A helical minibinder against a Chitinophagaceae Aha1-like domain

The starting design was an 81-residue helical minibinder set against the C-terminal domain-containing protein of the Activator of Hsp90 ATPase homologue 1/2-like family, from a Chitinophagaceae bacterium. However plausible, all structures and binding effects here are predictions, not measurements.

Target sequence: MESLTLNKKEMAEIHFIKGSINVNANAKEVWAVLTEPDKVKAYLGSAAKTDWKQGSDISWETEQAGTAYQDKGRVLENEANKTLKYTYWSSLAGTEENEENASIISWSLENSMEGLTTLTYLRENIPTLEERAMLEEQLPSMLDEIKRLAEE

Starting binder sequence: MSEEERERLKKRLEELLEELAKIQKQAKSAPPEERERLMEIAQEYMEEGREIKKKLSPPDSILAAPVMNAALRIKQQLRRQ

Structure prediction before any mutation:
Amino acid sequence: MESLTLNKKEMAEIHFIKGSINVNANAKEVWAVLTEPDKVKAYLGSAAKTDWKQGSDISWETEQAGTAYQDKGRVLENEANKTLKYTYWSSLAGTEENEENASIISWSLENSMEGLTTLTYLRENIPTLEERAMLEEQLPSMLDEIKRLAEE
Amino acid sequence: MSEEERERLKKRLEELLEELAKIQKQAKSAPPEERERLMEIAQEYMEEGREIKKKLSPPDSILAAPVMNAALRIKQQLRRQ
Repeated sequence: MESLTLNKKEMAEIHFIKGSINVNANAKEVWAVLTEPDKVKAYLGSAAKTDWKQGSDISWETEQAGTAYQDKGRVLENEANKTLKYTYWSSLAGTEENEENASIISWSLENSMEGLTTLTYLRENIPTLEERAMLEEQLPSMLDEIKRLAEE
Repeated sequence: MSEEERERLKKRLEELLEELAKIQKQAKSAPPEERERLMEIAQEYMEEGREIKKKLSPPDSILAAPVMNAALRIKQQLRRQ
């Protein structure tokens, strides 16, 4: 039996960011933005290549960087129009591709009334305060673009 | 801003990301004297990406995020050595 035992340095501070936005659309429209390749490209800058089934791999690519830039993930949970959860590992992180080095991204949708969805983003296992700060700075623009796309 | 300048900035972001991917490969095997140089380059590219972000309007400004994130991750890798 082997367990992953992390010393203090390897377990360094684990950070997260969380944010919510109200979207004037039903959960179905918001879900389409989170899952359709062209829309994912619009709010992230790279398209997701996956069937979104639980357990499936995800790759994120840009046409410009080709094979030099490949981010990877795996779908952990997909409850349509309610919850999408997956891992994220950057090919540019300089770490091994494994669960310890991957962030966990969770999207939660609450369609509280017709035409109104609260979208919540959670990203866990961010390795440093500096990266958390940068991702937190980027989060409002990402959520605003998702809102714009869903409300089109 | 002109359409030509907007497209030039977007193309520059693509070039920066390609360069950062090359730097990441060098960083994996860089001897100590090269790590400081690579750190400086990554910092310069991060700052360039941030300046381009300021010039671009949404949604184009989102395109700077991959550049800034990649640069930061490379700096973190170099520090871990």

Most of the contact came from the binder's helix 3, which ran from the target's Y43 and L44, past its L92 and M134, to its T128. Helix 1 lay against the target's loop around Q64 and Y69, while helix 2 reached the target's M134 and E137. Each design was made from the best one so far, called the reference, and compared with it. All substitutions were in the binder.

1. The first design combined L63I, A70M and Q77P in helix 3, where the original residues touched the target's G45, L92 and G94, respectively. It was predicted to diminish binding greatly, and the start remained the reference. No reliable pose emerged. Proline lacks the backbone NH that a helix needs for hydrogen bonding, making Q77P a plausible cause.

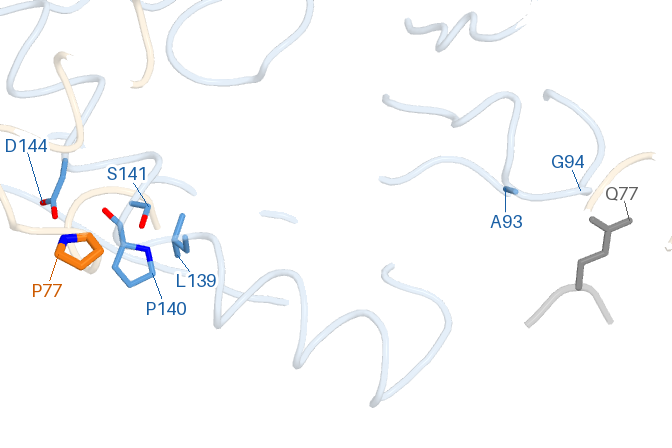
Q77P laid onto the reference pose with the target's A93 and G94, the old side chain in gray, the new in orange and target residues in blue. Each close-up shows one of several predicted models, with close polar atoms joined by dashes; only those that persist from model to model count as bonds in the text.

2. Next came A21W, A65L and R79Y. The alanines rested against the target's A68 and Q138, and R79 formed a salt bridge with its E130. This design scored far below the reference and could not be placed with confidence. Larger side chains may have crowded the alanine sites, and tyrosine could not replace arginine's charge.

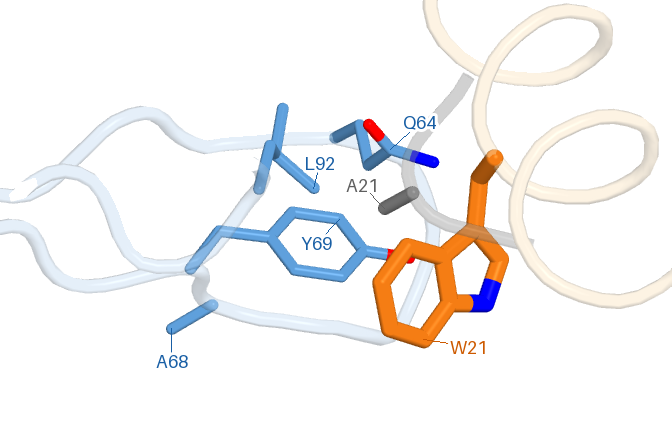
A21W with the target's Q64, A68, Y69 and L92.

3. L17H, R50E and A70P changed a leucine against the target's Y69, an arginine paired with its E137 and an alanine against its L92. The set was predicted to be very harmful. The binding mode was uncertain, but putting an acid beside an acid and a proline within helix 3 were both likely liabilities.

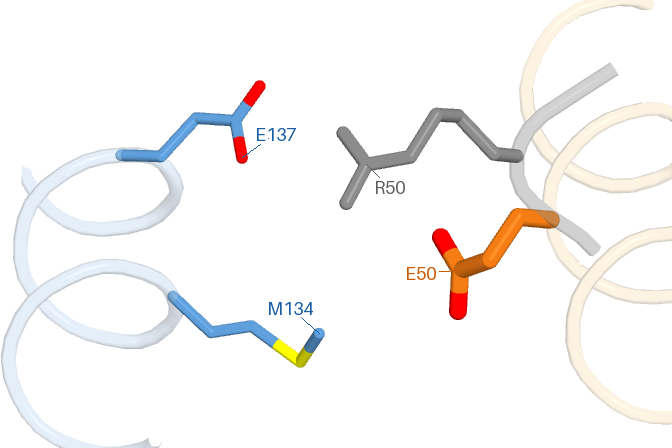
R50E laid onto the reference pose, with the target's M134 and E137.

4. P66E, M68Q and I74P all fell in helix 3. P66 grazed the target's L44 and Y69, M68 lay against its M134, and I74 brushed its L92. The result was a much poorer predicted binder, with no dependable pose. The new proline may have disrupted the helix, though its effect was not separated from the others.

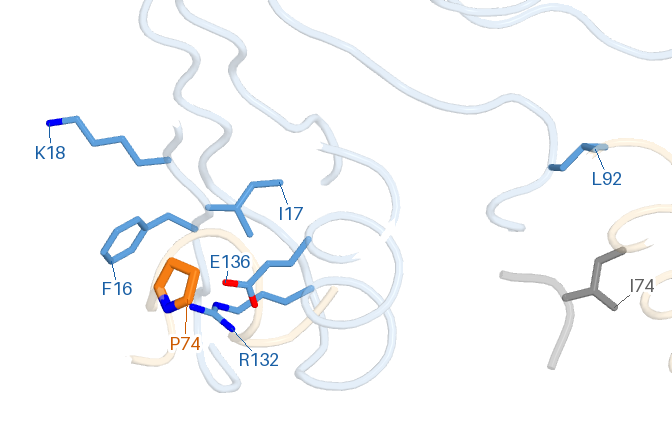
I74P laid onto the reference pose, with target residues including L92.

5. L17E, L63F, A70G and L72Y replaced residues touching, in turn, the target's Y69, G45, L92 and the cluster of E130, E131 and M134. They were expected to hurt badly, and no convincing complex formed. Glutamate is a poor partner for an aromatic face, and glycine tends to loosen a helix; either could have contributed.

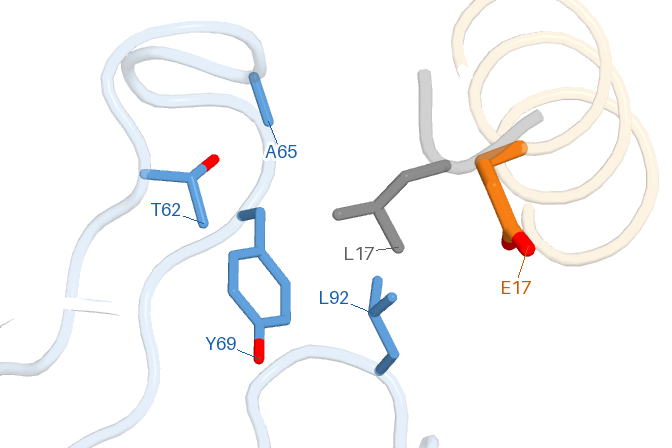
L17E laid onto the reference pose, with the target's T62, A65, Y69 and L92.

6. This design carried L17F, Q24H, A70I and Q77L. L17 touched the target's Y69, Q24 and A70 its L92, and Q77 its G94. It scored below the reference. F17 added contact with the target's Q64, H24 hydrogen-bonded to the backbone of its L92, and I70 still touched that leucine, but L77 only skimmed G94. The binder's A21 and A65 lost their contacts, and its N69 lost a hydrogen bond to the target's Q138. These losses perhaps outweighed the gains.

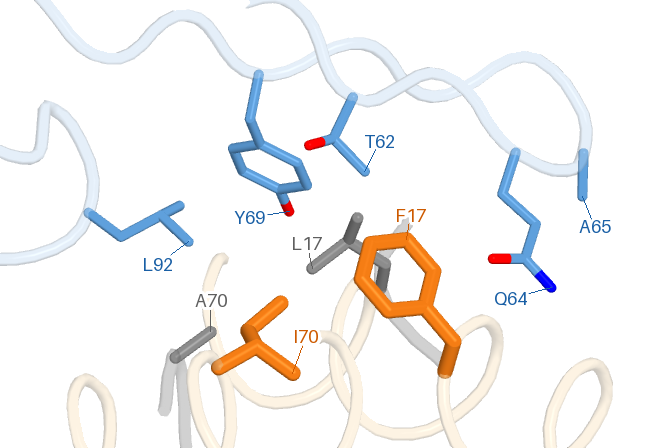
L17F and A70I with the target's Q64, Y69 and L92.

7. E18L, P59H, L72H and Q76H followed. E18 lightly touched the target's Q64 and A65, P59 met its E145, L72 sat among its E130, E131 and M134, and Q76 hydrogen-bonded to its T128. A large drop in binding was predicted, and the pose was unresolved. Histidine may have been too polar for position 72 and too rigid for position 76.

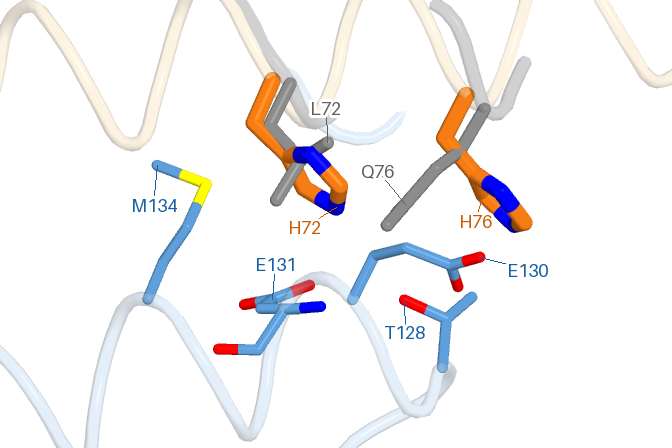
L72H and Q76H with the target's T128, E130, E131 and M134.

8. The substitutions here were K28M, P66M, M68Q and R73Q. K28 had no steady contact, P66 grazed the target's L44 and Y69, and M68 touched its M134. R73 hydrogen-bonded to the target's S90 and paired with its E131, but also sat near its positively charged R123. The combination was predicted to boost binding and became the reference.

The pose shifted, drawing the binder's L17 against the target's Q64 and loosening its M46 from M134 on the target. M66 reached the target's T62, Q68 hydrogen-bonded to its Q138, and Q73 to its E131, while M28 stayed out of contact. Neutral glutamine at 73 may have relieved repulsion while preserving a polar link. M68Q had also appeared in design 4, so it did not ensure a gain.

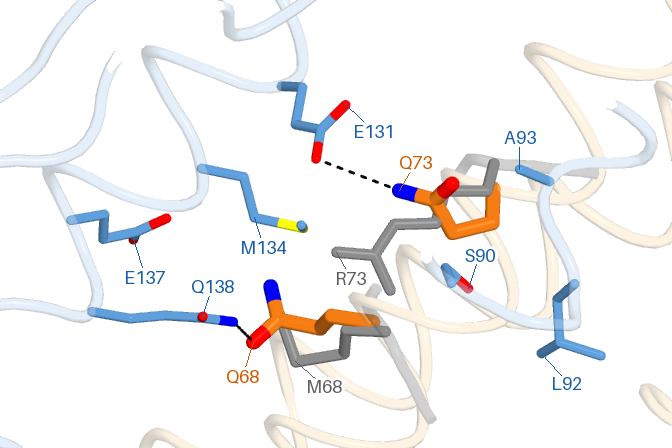
R73Q and M68Q with the target's S90, L92, E131, M134 and Q138.

9. L17Y, M66L and R80L altered a leucine against the target's Q64 and Y69, a methionine against its T62, and an arginine hydrogen-bonded to the backbone of its A93. Predicted binding diminished sharply, leaving no trustworthy pose. L80 could not supply that hydrogen bond, and branched L66 may have lacked methionine's reach.

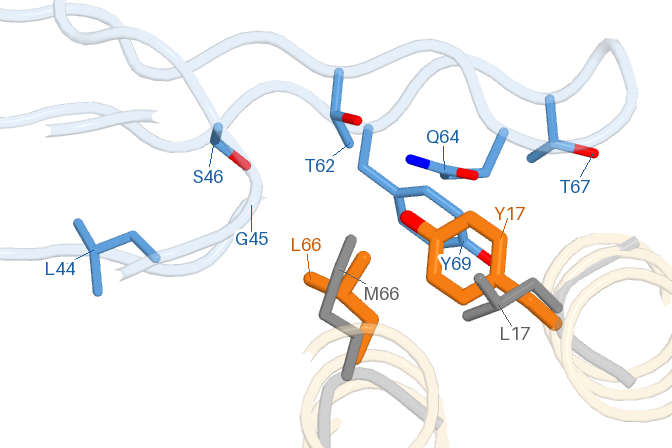
L17Y and M66L laid onto the reference pose, with the target's T62, Q64 and Y69.

10. In L20W, M46R and R80N, the first two positions had only marginal contact with the target's Y69 and E130, while R80 held the backbone of its A93. The design scored far below the reference, and its placement was uncertain. Asparagine may have been too short to reach that backbone, or tryptophan too bulky.

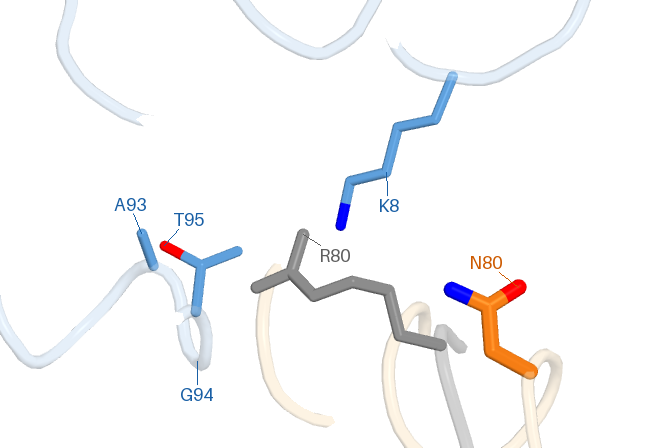
R80N with the target's A93, G94 and T95.

11. L17F, A21I and L63V changed residues facing one target loop: L17 touched its Q64 and Y69, A21 its T67, and L63 its Q64. This was a better predicted binder and became the reference. F17 kept both partners, I21 spread across the target's T67, Y69 and L92, and V63 only brushed Q64. Fuller hydrophobic packing around the target's Y69 was a likely explanation. L17F had also been in design 6, so its value may have depended on its neighbours.

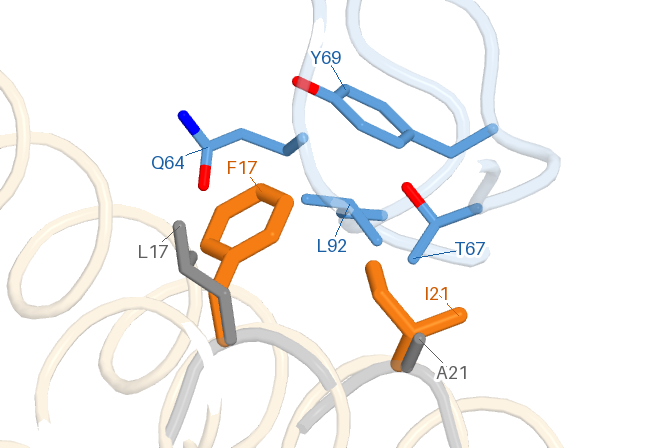
L17F and A21I with the target's Q64, T67, Y69 and L92.

12. E14I, R50E and A70L came next. E14 and A70 were in slight contact with the target's Q64 and L92, and R50 bridged to its E137. The trio was predicted to be strongly harmful. I14 remained peripheral and L70 met the target's L92, but E50 now put a negative charge near its E137. The binder's Q73 also lost its hydrogen bond to the target's E131. Repulsion probably contributed, consistent with design 3.

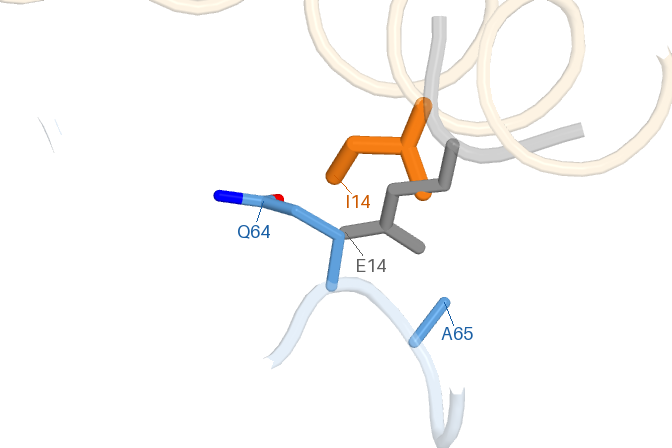
E14I with the target's Q64 and A65.

13. K53S, A65N, L72R and Q77V were tried together. K53 skimmed the target's S141, A65 touched its Q138, L72 its E130, E131 and M134, and Q77 its G94. They were expected to hurt considerably, and no pose was credible. Despite the nearby acids, position 72 may have needed leucine's nonpolar shape more than a positive charge.

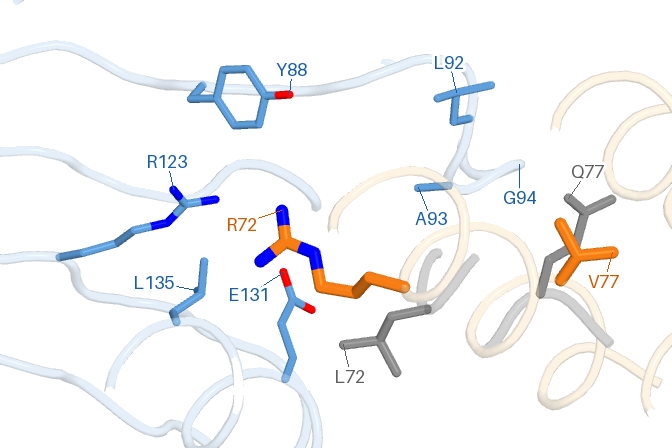
L72R and Q77V laid onto the reference pose, with the target's G94, R123 and E131.

14. E18D, P58R and M66T replaced residues lying against the target's A65, E145 and G45, respectively. The design was a far poorer predicted binder and had no well-defined pose. Aspartate and threonine are shorter and less suited to helices than the residues they replaced, which may have mattered.

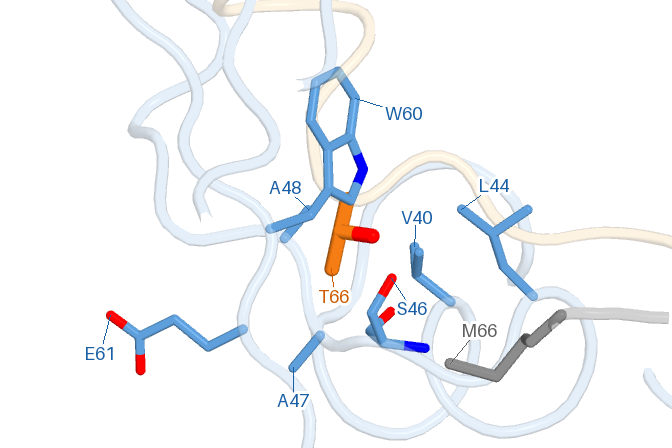
M66T laid onto the reference pose, with the target's L44 and S46.

15. F17Q, A70L, Q76E and R79N spanned helices 1 and 3. F17 covered the target's Q64 and Y69, A70 grazed its L92, Q76 hydrogen-bonded to its T128 and E131, and R79 paired with its E130. The design fell far below the reference in predicted binding, without a reliable pose. It gave up an aromatic ring and turned the binder more negative opposite an acidic patch, both plausible costs.

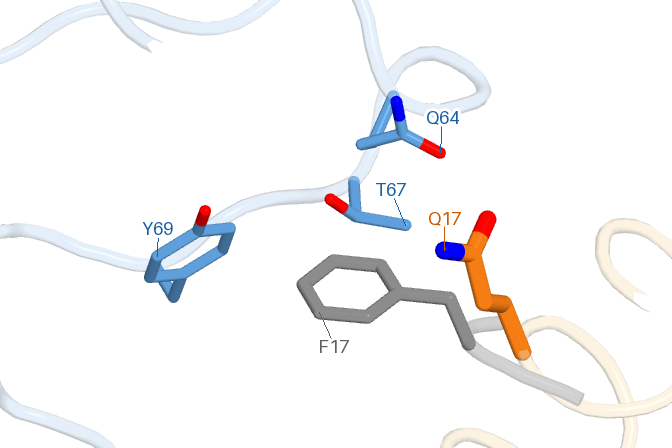
F17Q laid onto the reference pose, with the target's Q64, T67 and Y69.

16. With F17S, I21L and Q68S, two residues sharing the target's Y69 were changed, along with one lightly touching its M134, E137 and Q138. The substitutions were predicted to diminish binding severely. No arrangement could be trusted, but serine would probably have left much of the target's Y69 uncovered.

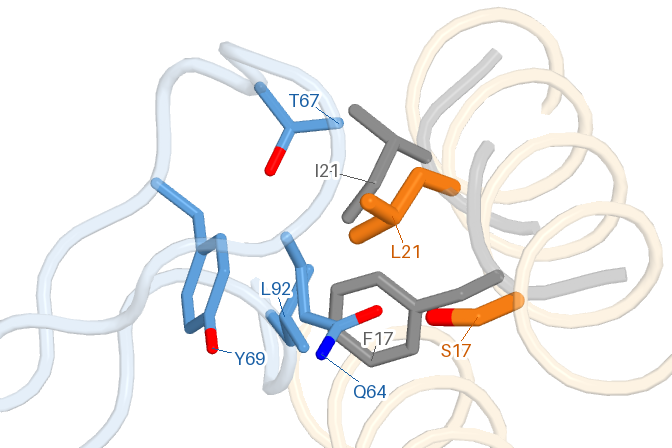
I21L and F17S laid onto the reference pose, with the target's Q64, T67, Y69 and L92.

17. M46Y, E51R and K53R all lay in helix 2. M46 brushed the target's E130 and M134, E51 had no stable contact, and K53 grazed its S141. They were predicted to be helpful, and this design became the reference. Y46 settled against the target's M134, and R53 bridged to its E137 and touched its Q138, although the binder's N69 lost its hydrogen bond there. R51 made no steady contact. Better packing and added positive charge near an acidic helix may have shared the credit.

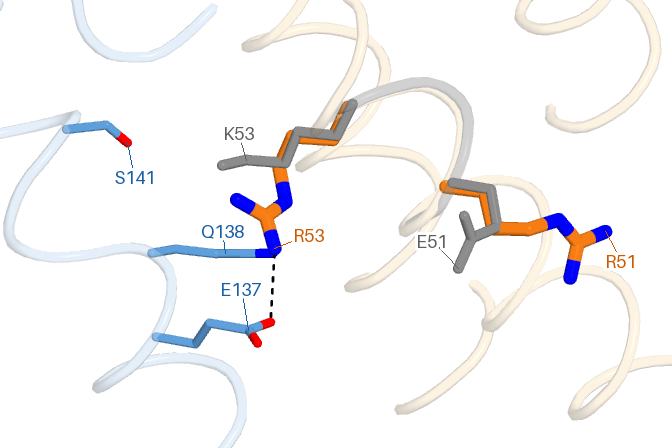
K53R and E51R with the target's E137, Q138 and S141.

18. F17M, I21T and N69L changed a ring against the target's Q64, A65 and Y69, an isoleucine skimming its A68, Y69 and L92, and an asparagine against its M134. The design scored below the reference, which was kept. M17 retained only the target's Y69, T21 touched its A68, and L69 met its E131 and M134. Thinner coverage of the loop may have outweighed the extra contact made by L69.

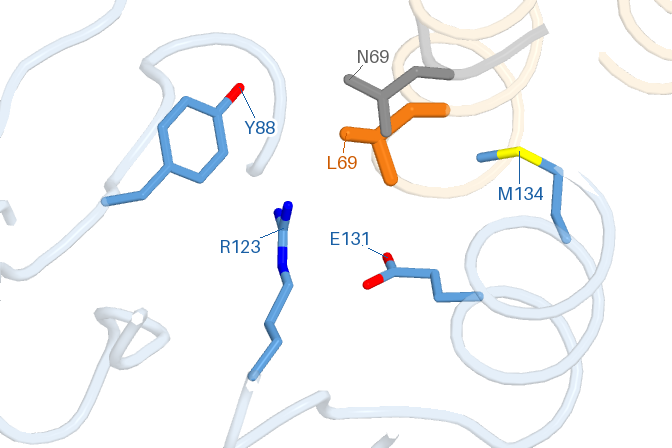
N69L with the target's Y88, R123, E131 and M134.

The best design overall was design 17, which carried the substitutions from designs 8, 11 and 17. It was a much better predicted binder than the start, with a confidently modelled interface.

Final binder sequence: MSEEERERLKKRLEELFEELIKIQKQAMSAPPEERERLMEIAQEYYEEGRRIRKKLSPPDSIVAAMVQNAALQIKQQLRRQ

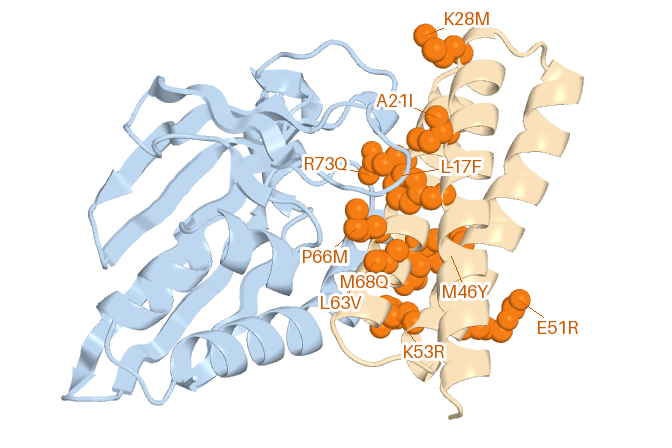
The final complex, with the target in pale blue, the binder in pale orange and side chains differing from the start as orange spheres.

Since substitutions always came in groups, the lessons for single positions are inferences. The predictions favor nonpolar cover for the target's Q64 to Y69 loop, supplied by the binder's F17 and M66, with I21 alongside. They also favor the binder's Y46 and L72 against the target's M134, and its I62 against the target's Y43 and L44.

The target's acidic helix appears to want positive or neutral polar partners. On the binder, these were R50 and R53 for the target's E137, K75 and R79 for its E130, and glutamines at 68, 73 and 76 for its Q138, E131 and T128. Binder position 80 seems to need a long hydrogen-bond donor to reach the target's A93 backbone.

The predictions argue against acids at binder positions 50 and 76, new prolines within helix 3, and small or polar residues at 17. Every design that replaced the binder's A70, L72, Q77 or R80 scored below its reference, so the predictions favor keeping them.